Side-chain replacements in a minibinder against an SgcJ/EcaC family oxidoreductase

The site on this actinomycete SgcJ/EcaC family oxidoreductase poses a mixed chemical problem. A binder must cover a largely nonpolar helix and its adjoining loop while satisfying polar and charged groups on nearby strands. The structures here are model-generated, and every effect on binding is a prediction drawn from those interfaces, not a measurement.

Target sequence: MKIRSKLFVPRPMNPGGVLGMYSRTTTTTKGKTMASNAITEDTAVLDVLAEVYQAWADNDADAFTSHYTTDATAVMPGTFHADRDAIHSYMAAAFAGPMKGTRAIDTPLSVRVVGNMAIVVSDSDIVAADASDLADARKARATWVLVKQDDRWLITAYANCAR

Starting binder, 83 residues: GRFAVFVEDELGILAIFFDPEGRVLEAQPRVRELAERIAEAIREEIRRNPDLARDPELMERFFRENFPDVDPDSVTIVPLPPR

The predicted pose of the binder on its target:
Amino acid sequence: MKIRSKLFVPRPMNPGGVLGMYSRTTTTTKGKTMASNAITEDTAVLDVLAEVYQAWADNDADAFTSHYTTDATAVMPGTFHADRDAIHSYMAAAFAGPMKGTRAIDTPLSVRVVGNMAIVVSDSDIVAADASDLADARKARATWVLVKQDDRWLITAYANCAR
Amino acid sequence: GRFAVFVEDELGILAIFFDPEGRVLEAQPRVRELAERIAEAIREEIRRNPDLARDPELMERFFRENFPDVDPDSVTIVPLPPR
Repeated sequence: MKIRSKLFVPRPMNPGGVLGMYSRTTTTTKGKTMASNAITEDTAVLDVLAEVYQAWADNDADAFTSHYTTDATAVMPGTFHADRDAIHSYMAAAFAGPMKGTRAIDTPLSVRVVGNMAIVVSDSDIVAADASDLADARKARATWVLVKQDDRWLITAYANCAR
Repeated sequence: GRFAVFVEDELGILAIFFDPEGRVLEAQPRVRELAERIAEAIREEIRRNPDLARDPELMERFFRENFPDVDPDSVTIVPLPPR
């Protein structure tokens, strides 16, 4: 149920996630083997973000938070969620209300993998499904911190600011 | 049932969560004063009209009538499942 009709206007998602579109940082300690593994891990980390935003587009809070550690935090202007359950409660309610039908266009700017930790900086534009003009998108720049647990990359911290 | 009130401003979409009796379960700091105002008004109205919390059209009308100082275009009320 809605009191207002104004919508967040989306930009179409960049379908390619082109690796050359963001700064790629690889820790080099032993040369060829480390660089090859870092490229594979970069892809795995970015795939997590892609799946998170697919879950957003599907308005599926369970799928969305399945990529978070139980103690993950999320910080946005005026907002703090202290764990995965808080993130889930917010997203489930938001997907039933003001975020229903929205989607994200996420453009990675930097990916850094250090052991079992990763940091991604991305520009995230949230847009309504029926929008034709990206000028009205809610624009943010976000830092994502991920950890690798049991051979899976999971988000353990998220923070953004308006851009 | 439980319900949420979302308030959109230039910084974000801020949530207030209420129990079925109109008590605040969670409110983000920027909307805490508004959450307390809503809680007081809704708890009294729910006692008189227990269907308020589970009827979105009734809640929307109640909100418009009792909070005319709040821009109706900035607010969304979402009924939530129990638990």

Initially, binder Phe6, Ile13, Ala15, Phe17, Thr76, Val78 and Leu80 cover the target helix and loop from Ser89 to Met99. Binder Glu8 pairs with target Arg138, and binder Gln28 hydrogen-bonds to target Thr79. Each candidate is made from, and compared with, the working design, meaning the best so far. All replacements are in the binder.

The first candidate carries Glu8→Trp, Pro29→Leu, Thr76→Gln and Ile77→Tyr. Glu8 forms the salt bridge, Thr76 rests on target Gly97 and Pro98, Ile77 grazes target Met1, and Pro29 has no stable partner. The candidate underperforms badly in silico, and no reliable binding arrangement emerges. Tryptophan cannot balance the charge of target Arg138, which is one possible cause.

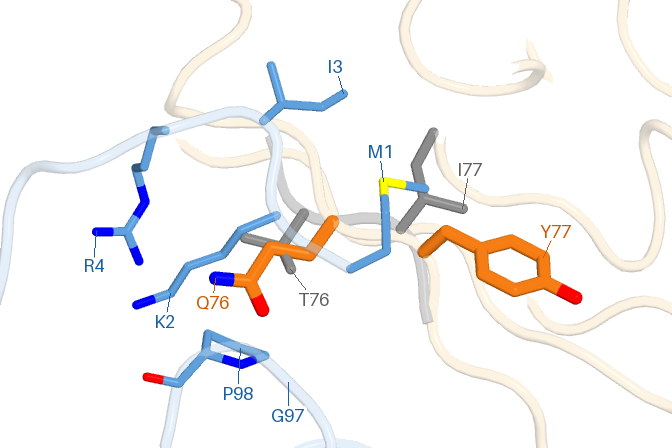
Thr76→Gln and Ile77→Tyr overlaid on the earlier pose near target Met1, Gly97 and Pro98, with old side chains gray, new ones orange and target residues blue. Dashes in these pictures mark polar contacts in a single prediction; the text follows the consensus of the predictions, so the two can differ.

Next come Glu8→Asp, Asp9→Asn, Pro29→Met and Leu80→Ala. Besides the salt bridge and the noncontacting proline, these alter Asp9, which brushes target Arg138, and Leu80, which lies against target Ala93. This is a much poorer predicted binder, with uncertain placement. Aspartate keeps the charge but may lack the reach, while alanine offers less nonpolar surface.

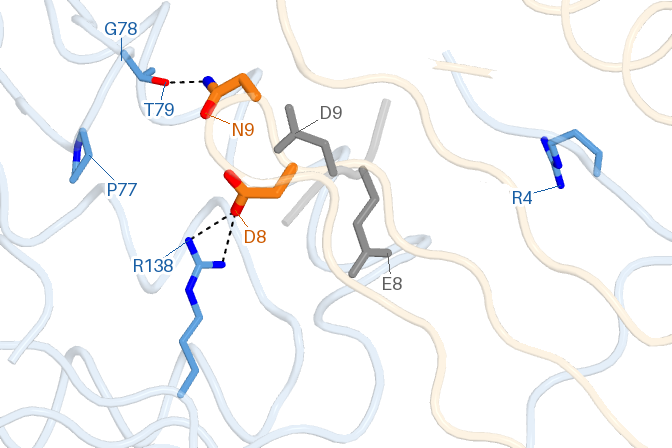
Glu8→Asp and Asp9→Asn near target Arg4, Thr79 and Arg138.

Phe6→Ile is combined with Glu26→Thr, Ile77→Leu and Val78→Phe. From the first strand, Phe6 contacts target Tyr90, Ala93, Ala94 and Pro98. Val78 meets target Ala96, Ile77 skims target Met1, and Glu26 is unengaged. In silico the candidate underperforms by a wide margin and has no dependable pose. Isoleucine may not fill the space of a flat ring, or the larger residue 78 may crowd the helix.

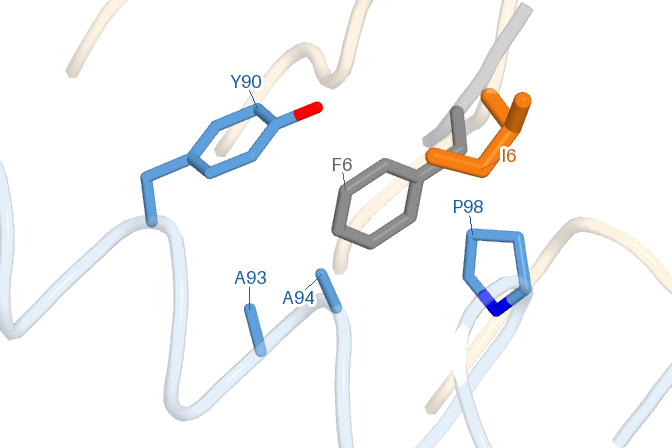
Phe6→Ile overlaid on the earlier pose beside target Tyr90, Ala93, Ala94 and Pro98.

Another candidate introduces Pro72→Leu, Asp73→Glu, Thr76→Pro and Ile77→Asn around the start of the third strand. Pro72 has no steady partner, Asp73 and Ile77 lightly touch the target's N-terminal residues, and Thr76 meets target Gly97 and Pro98. A far poorer predicted binder results, without a settled position. Moving a proline within this stretch could distort the backbone.

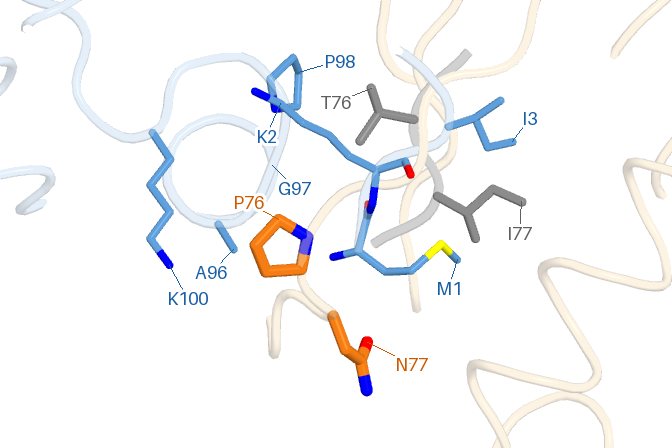
Thr76→Pro and Ile77→Asn overlaid on the earlier pose near target Met1, Gly97 and Pro98.

Thr76→Pro, again at the contact with target Gly97 and Pro98, is then paired with Pro56→Glu at a noncontacting position in the second helix. The pair underperforms in silico, and placement is again unclear. Proline removes a backbone hydrogen-bond donor and may fit poorly here, although it is never tested alone.

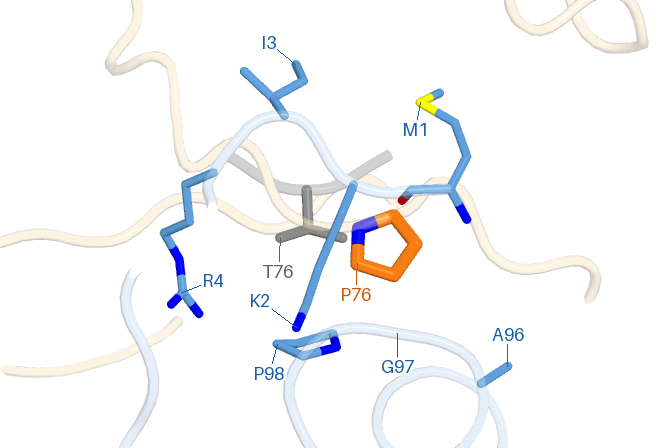
Thr76→Pro overlaid on the earlier pose near target Ala96, Gly97 and Pro98.

Glu40→Arg, in the first helix, and Asp71→Pro, in a loop, replace acidic residues that have no regular contact with the target. This candidate outperforms in silico and becomes the working design. Neither new residue engages the target, but binder Gln28 gains a hydrogen bond to the backbone of target Phe80. The benefit is presumably indirect, perhaps through a stiffer loop or altered overall charge.

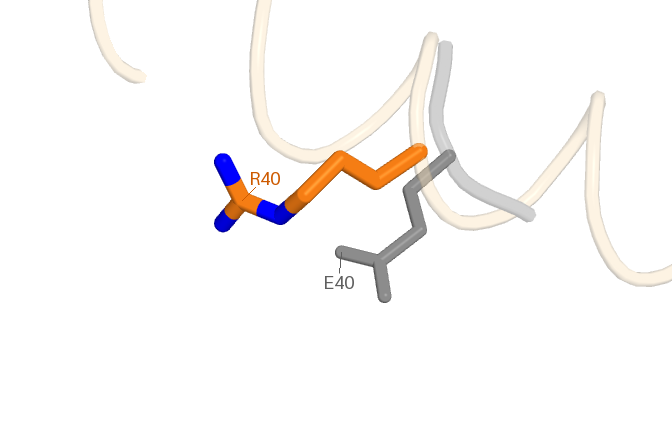
Glu40→Arg, with no target residue close enough to draw.

Phe6→Lys and Pro72→Glu exchange the ring against the target helix and a proline that now grazes target Ile3. The candidate is a far poorer predicted binder and cannot be placed with confidence. Burying a charge among target Tyr90, Ala93, Ala94 and Pro98 would probably be costly, though losing the proline may also matter.

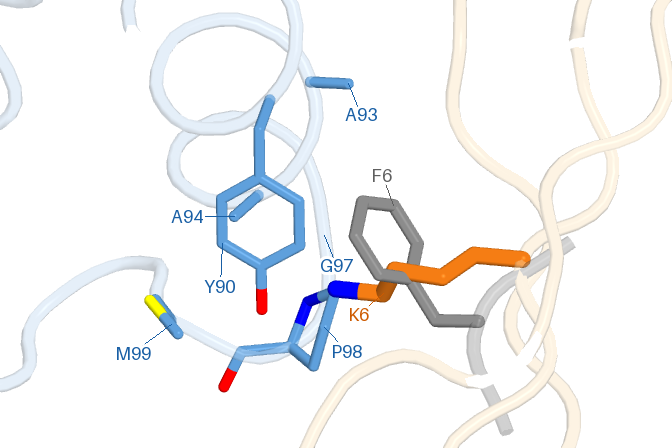
Phe6→Lys overlaid on the earlier pose beside target Tyr90, Ala93, Ala94 and Pro98.

The following candidate has Phe17→Tyr, Gln28→Arg, Glu60→Thr and Leu80→Phe. Phe17 and Leu80 both lean on target Ala93, Gln28 touches target Thr79 and bonds to the Phe80 backbone, and Glu60 is currently unengaged. It underperforms heavily in silico, leaving no credible pose. Arginine may not reproduce the amide's bonding geometry, and bulkier groups may crowd the target alanine.

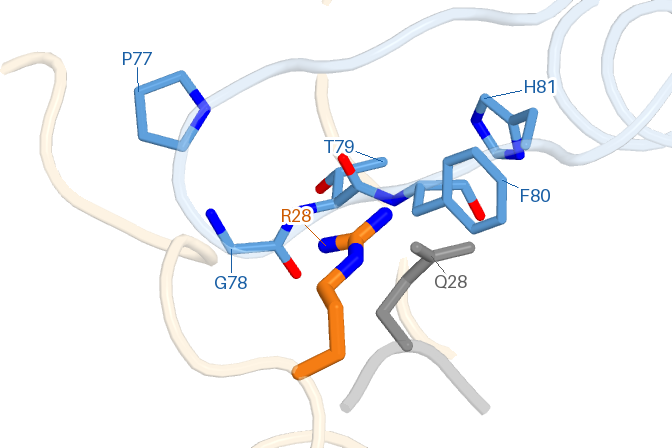
Gln28→Arg overlaid on the earlier pose near target Thr79, Phe80 and His81.

Leu14→Gln, Pro56→Arg, Val70→Tyr and Thr76→Ala are tried together. Leu14 sits against target Gly78 and Thr76 against target Pro98, while the others lack stable partners. The result is a better predicted binder, and all four replacements are carried forward. The binder shifts so that Gln14 skims target Pro77 to Thr79, Arg56 brushes target Ala96 and Ala76 meets target Met1, with Tyr70 making no lasting contact. An amide may suit the backbone around target Gly78, but the credit cannot be divided.

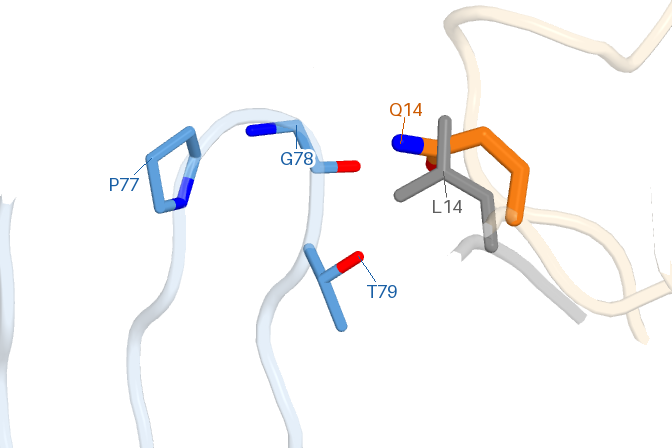
Leu14→Gln beside target Pro77, Gly78 and Thr79.

Gln14→Arg and Gln28→Leu alter the glutamine skimming that target segment and the one bonded to the target Phe80 backbone. In silico this candidate underperforms severely, and its position is unresolved. Leucine's side chain cannot hydrogen-bond. Since arginine at position 28 also accompanies a loss, the amide itself may be what this edge needs.

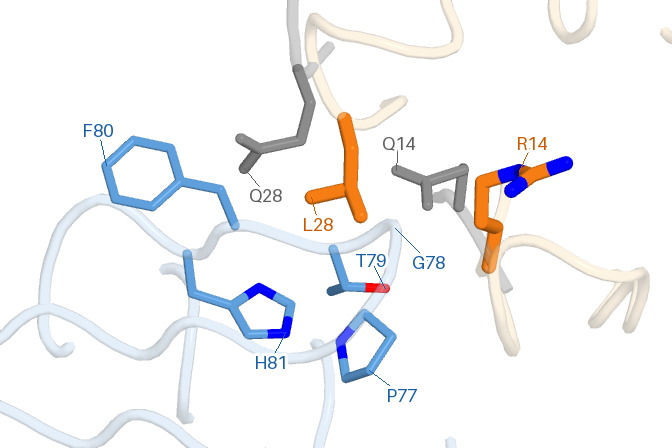
Gln28→Leu and Gln14→Arg near target Pro77, Gly78, Thr79 and Phe80.

Phe6→Tyr adds a hydroxyl to the ring on the target helix, and Pro72→Asp replaces a residue now just touching target Met1. This is a much poorer predicted binder, with no trustworthy arrangement. Together with the isoleucine and lysine results, it suggests a close nonpolar fit for phenylalanine. However, every candidate lacking Pro72 has also fared badly, so the causes remain entangled.

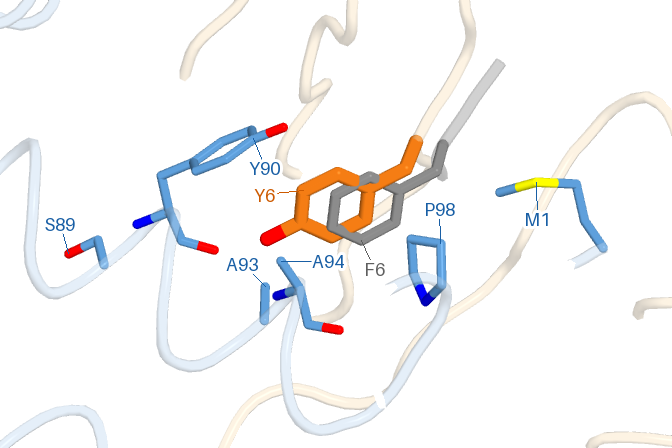
Phe6→Tyr overlaid on the earlier pose beside target Tyr90, Ala93, Ala94 and Pro98.

Ile13→Met changes a second-strand residue resting on target Pro98, and Ile46→Lys changes a noncontacting one in the first helix. The candidate outperforms in silico and is adopted as the working design. In a shifted pose, Met13 reaches target Leu7, Phe8, Pro98 and Met99, and binder Glu8 also touches target Leu7, while Lys46 has no steady partner. Methionine's longer, flexible chain plausibly fills this nonpolar region better, although its effect is not isolated.

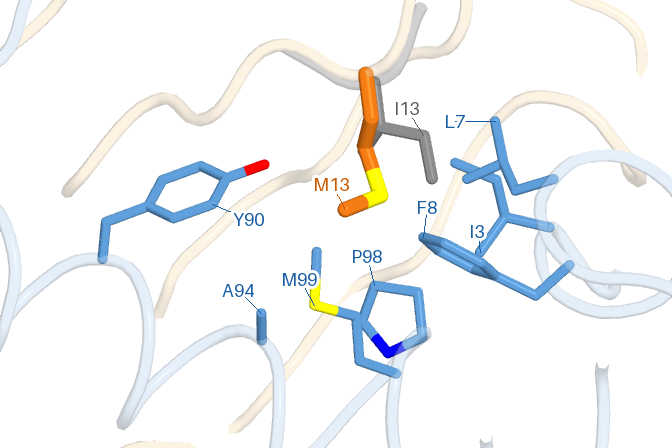
Ile13→Met among target Leu7, Phe8, Pro98 and Met99.

Val7→Phe, Ile38→Phe, Ala53→Val and Val75→Asp follow. Of the old residues, only Val75 touches the target, lightly, at Ile3. The combination is a better predicted binder and becomes the working design. The pose moves and Asp75 settles against target Gly97, while the other new residues stay unengaged. Binder Glu8 leaves target Leu7, and binder Gln14 loses a hydrogen bond it had acquired to target Thr79. These contacts do not clearly explain the gain.

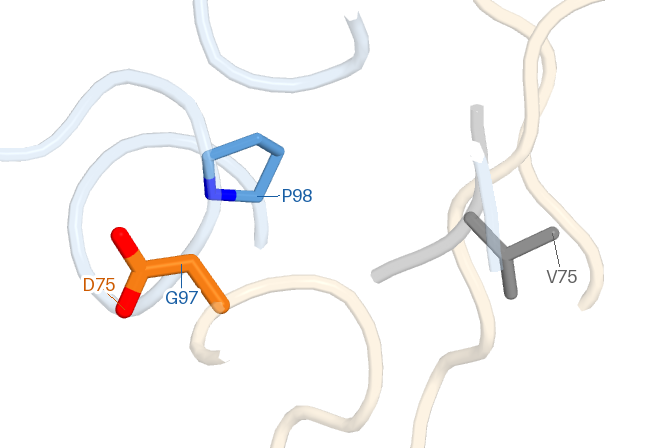
Val75→Asp near target Gly97 and Pro98, with the old binder overlaid on the new pose.

A further candidate carries Phe38→Tyr, Asp73→Ser, Asp75→Trp and Leu80→Pro. Phe38 has no target partner, Asp73 hydrogen-bonds to target Ser5, Asp75 meets target Gly97, and Leu80 covers target Ala93. It underperforms greatly in silico. Ser73 and Pro80 lose their predecessors' contacts, and Trp75 only grazes the glycine. As the binder shifts, its Phe6, Met13 and Val78 part from target Tyr90, Met99 and Ala96, respectively. New contacts from binder Gln14, Ala76 and Pro82 apparently cannot make up for the loosened nonpolar core.

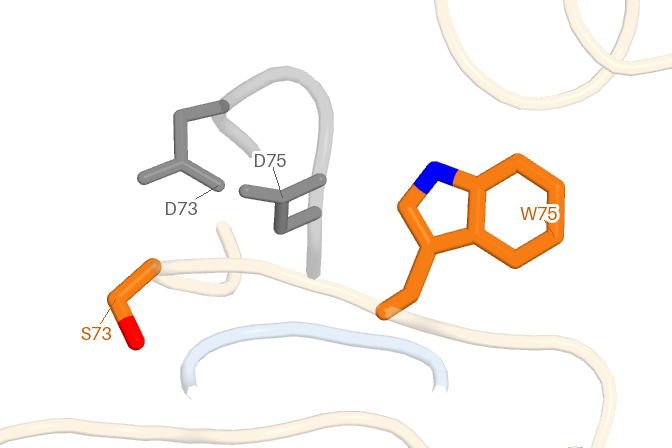
Asp73→Ser and Asp75→Trp, with the old binder overlaid on the new pose and no target residue close enough to draw.

Phe7→Asn replaces a noncontacting strand residue, and Leu11→Val shortens a loop residue lying on target Pro77. The candidate performs about equally in silico and is not retained. Asn7 is unengaged and Val11 still reaches the proline. Binder Phe17 gains contact with target Ser89 while binder Gln14 loses its bond to the target Pro77 backbone, changes that may offset each other.

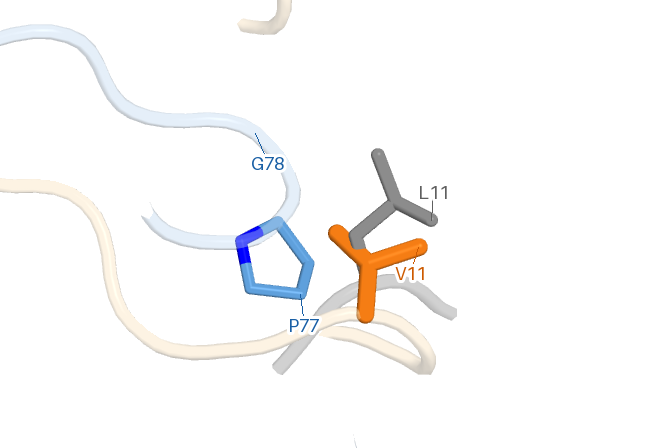
Leu11→Val beside target Pro77 and Gly78.

Phe6→Ile returns alongside Glu8→Asn, Asp75→Thr and Val78→Ile. The old residues respectively touch the target's Tyr90–Pro98 patch, Arg138, Gly97 and Ala96. A far poorer predicted binder emerges, with no well-defined pose. Losing both the aromatic ring and the salt bridge is a likely cause, in line with earlier candidates.

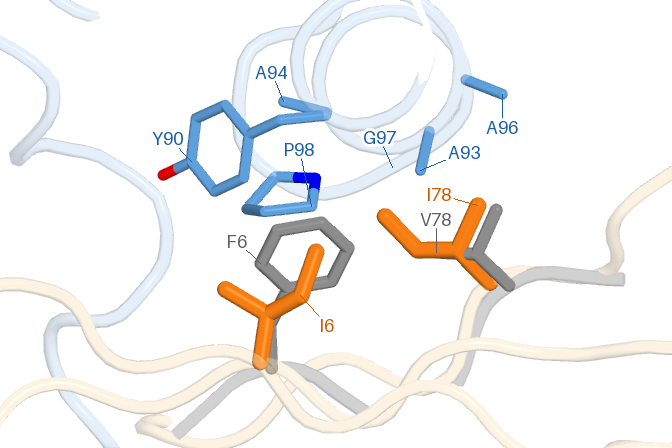
Phe6→Ile and Val78→Ile overlaid on the earlier pose near target Tyr90, Ala93, Ala96 and Pro98.

Leu11→Phe enlarges the residue on target Pro77, and Val78→Ala trims the one on target Ala96. This candidate underperforms in silico and is set aside. In the shifted pose, Phe11 also reaches target Gly78 and Ala78 also reaches target Ala93. Binder Gln14 bonds to target Thr79, and binder Phe17 adds target Ser89 and Tyr90. The contacts leave the loss unexplained, showing that touching more residues need not improve the prediction.

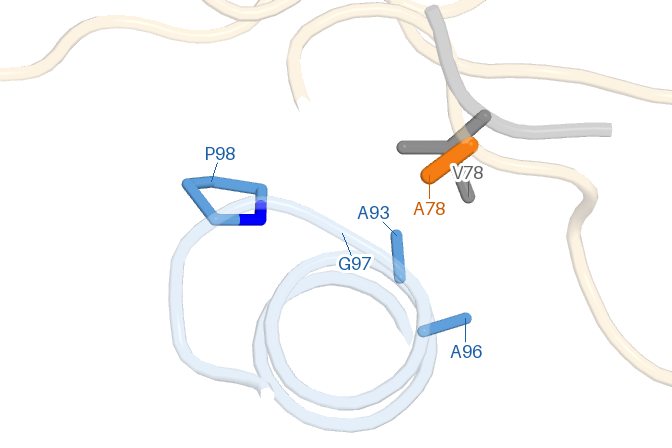
Val78→Ala near target Ala93, Ala96 and Gly97.

The best design overall is the one formed by adding Val7→Phe, Ile38→Phe, Ala53→Val and Val75→Asp. It also retains Glu40→Arg, Asp71→Pro, Leu14→Gln, Pro56→Arg, Val70→Tyr, Thr76→Ala, Ile13→Met and Ile46→Lys. It is a far better predicted binder than the starting design, and its interface is modelled with confidence.

Final binder sequence: GRFAVFFEDELGMQAIFFDPEGRVLEAQPRVRELAERFARAIREEKRRNPDLVRDRELMERFFRENFPDYPPDSDAIVPLPPR

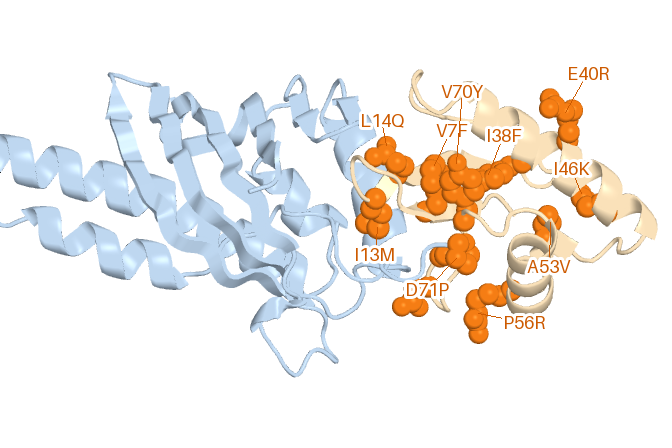
The final complex, with the target pale blue, the binder pale orange and side chains that differ from the start as orange spheres.

The predictions favor a closely fitted nonpolar face over the target helix and loop. Binder Phe6 covers target Tyr90, Ala93, Ala94 and Pro98, and flexible Met13 lies on target Pro98 and Met99. Around them, small Ala15 meets target Tyr90, Phe17 and Leu80 meet target Ala93, and Val78 meets target Ala96. Leucine or valine at binder position 11 serves for target Pro77.

At the rim, the predictions favor polar groups of suitable reach: binder Glu8 for target Arg138, the Gln14 and Gln28 amides for the backbone of target Pro77 and Phe80, and Asp73 for target Ser5, with Asp75 against target Gly97. They disfavor candidates that replace Phe6, Gln28 or Pro72, shorten or neutralize Glu8, resize Val78 or Leu80, or put proline at position 76. Because replacements always come in groups, these preferences are inferred from recurring patterns and are not established for any single residue.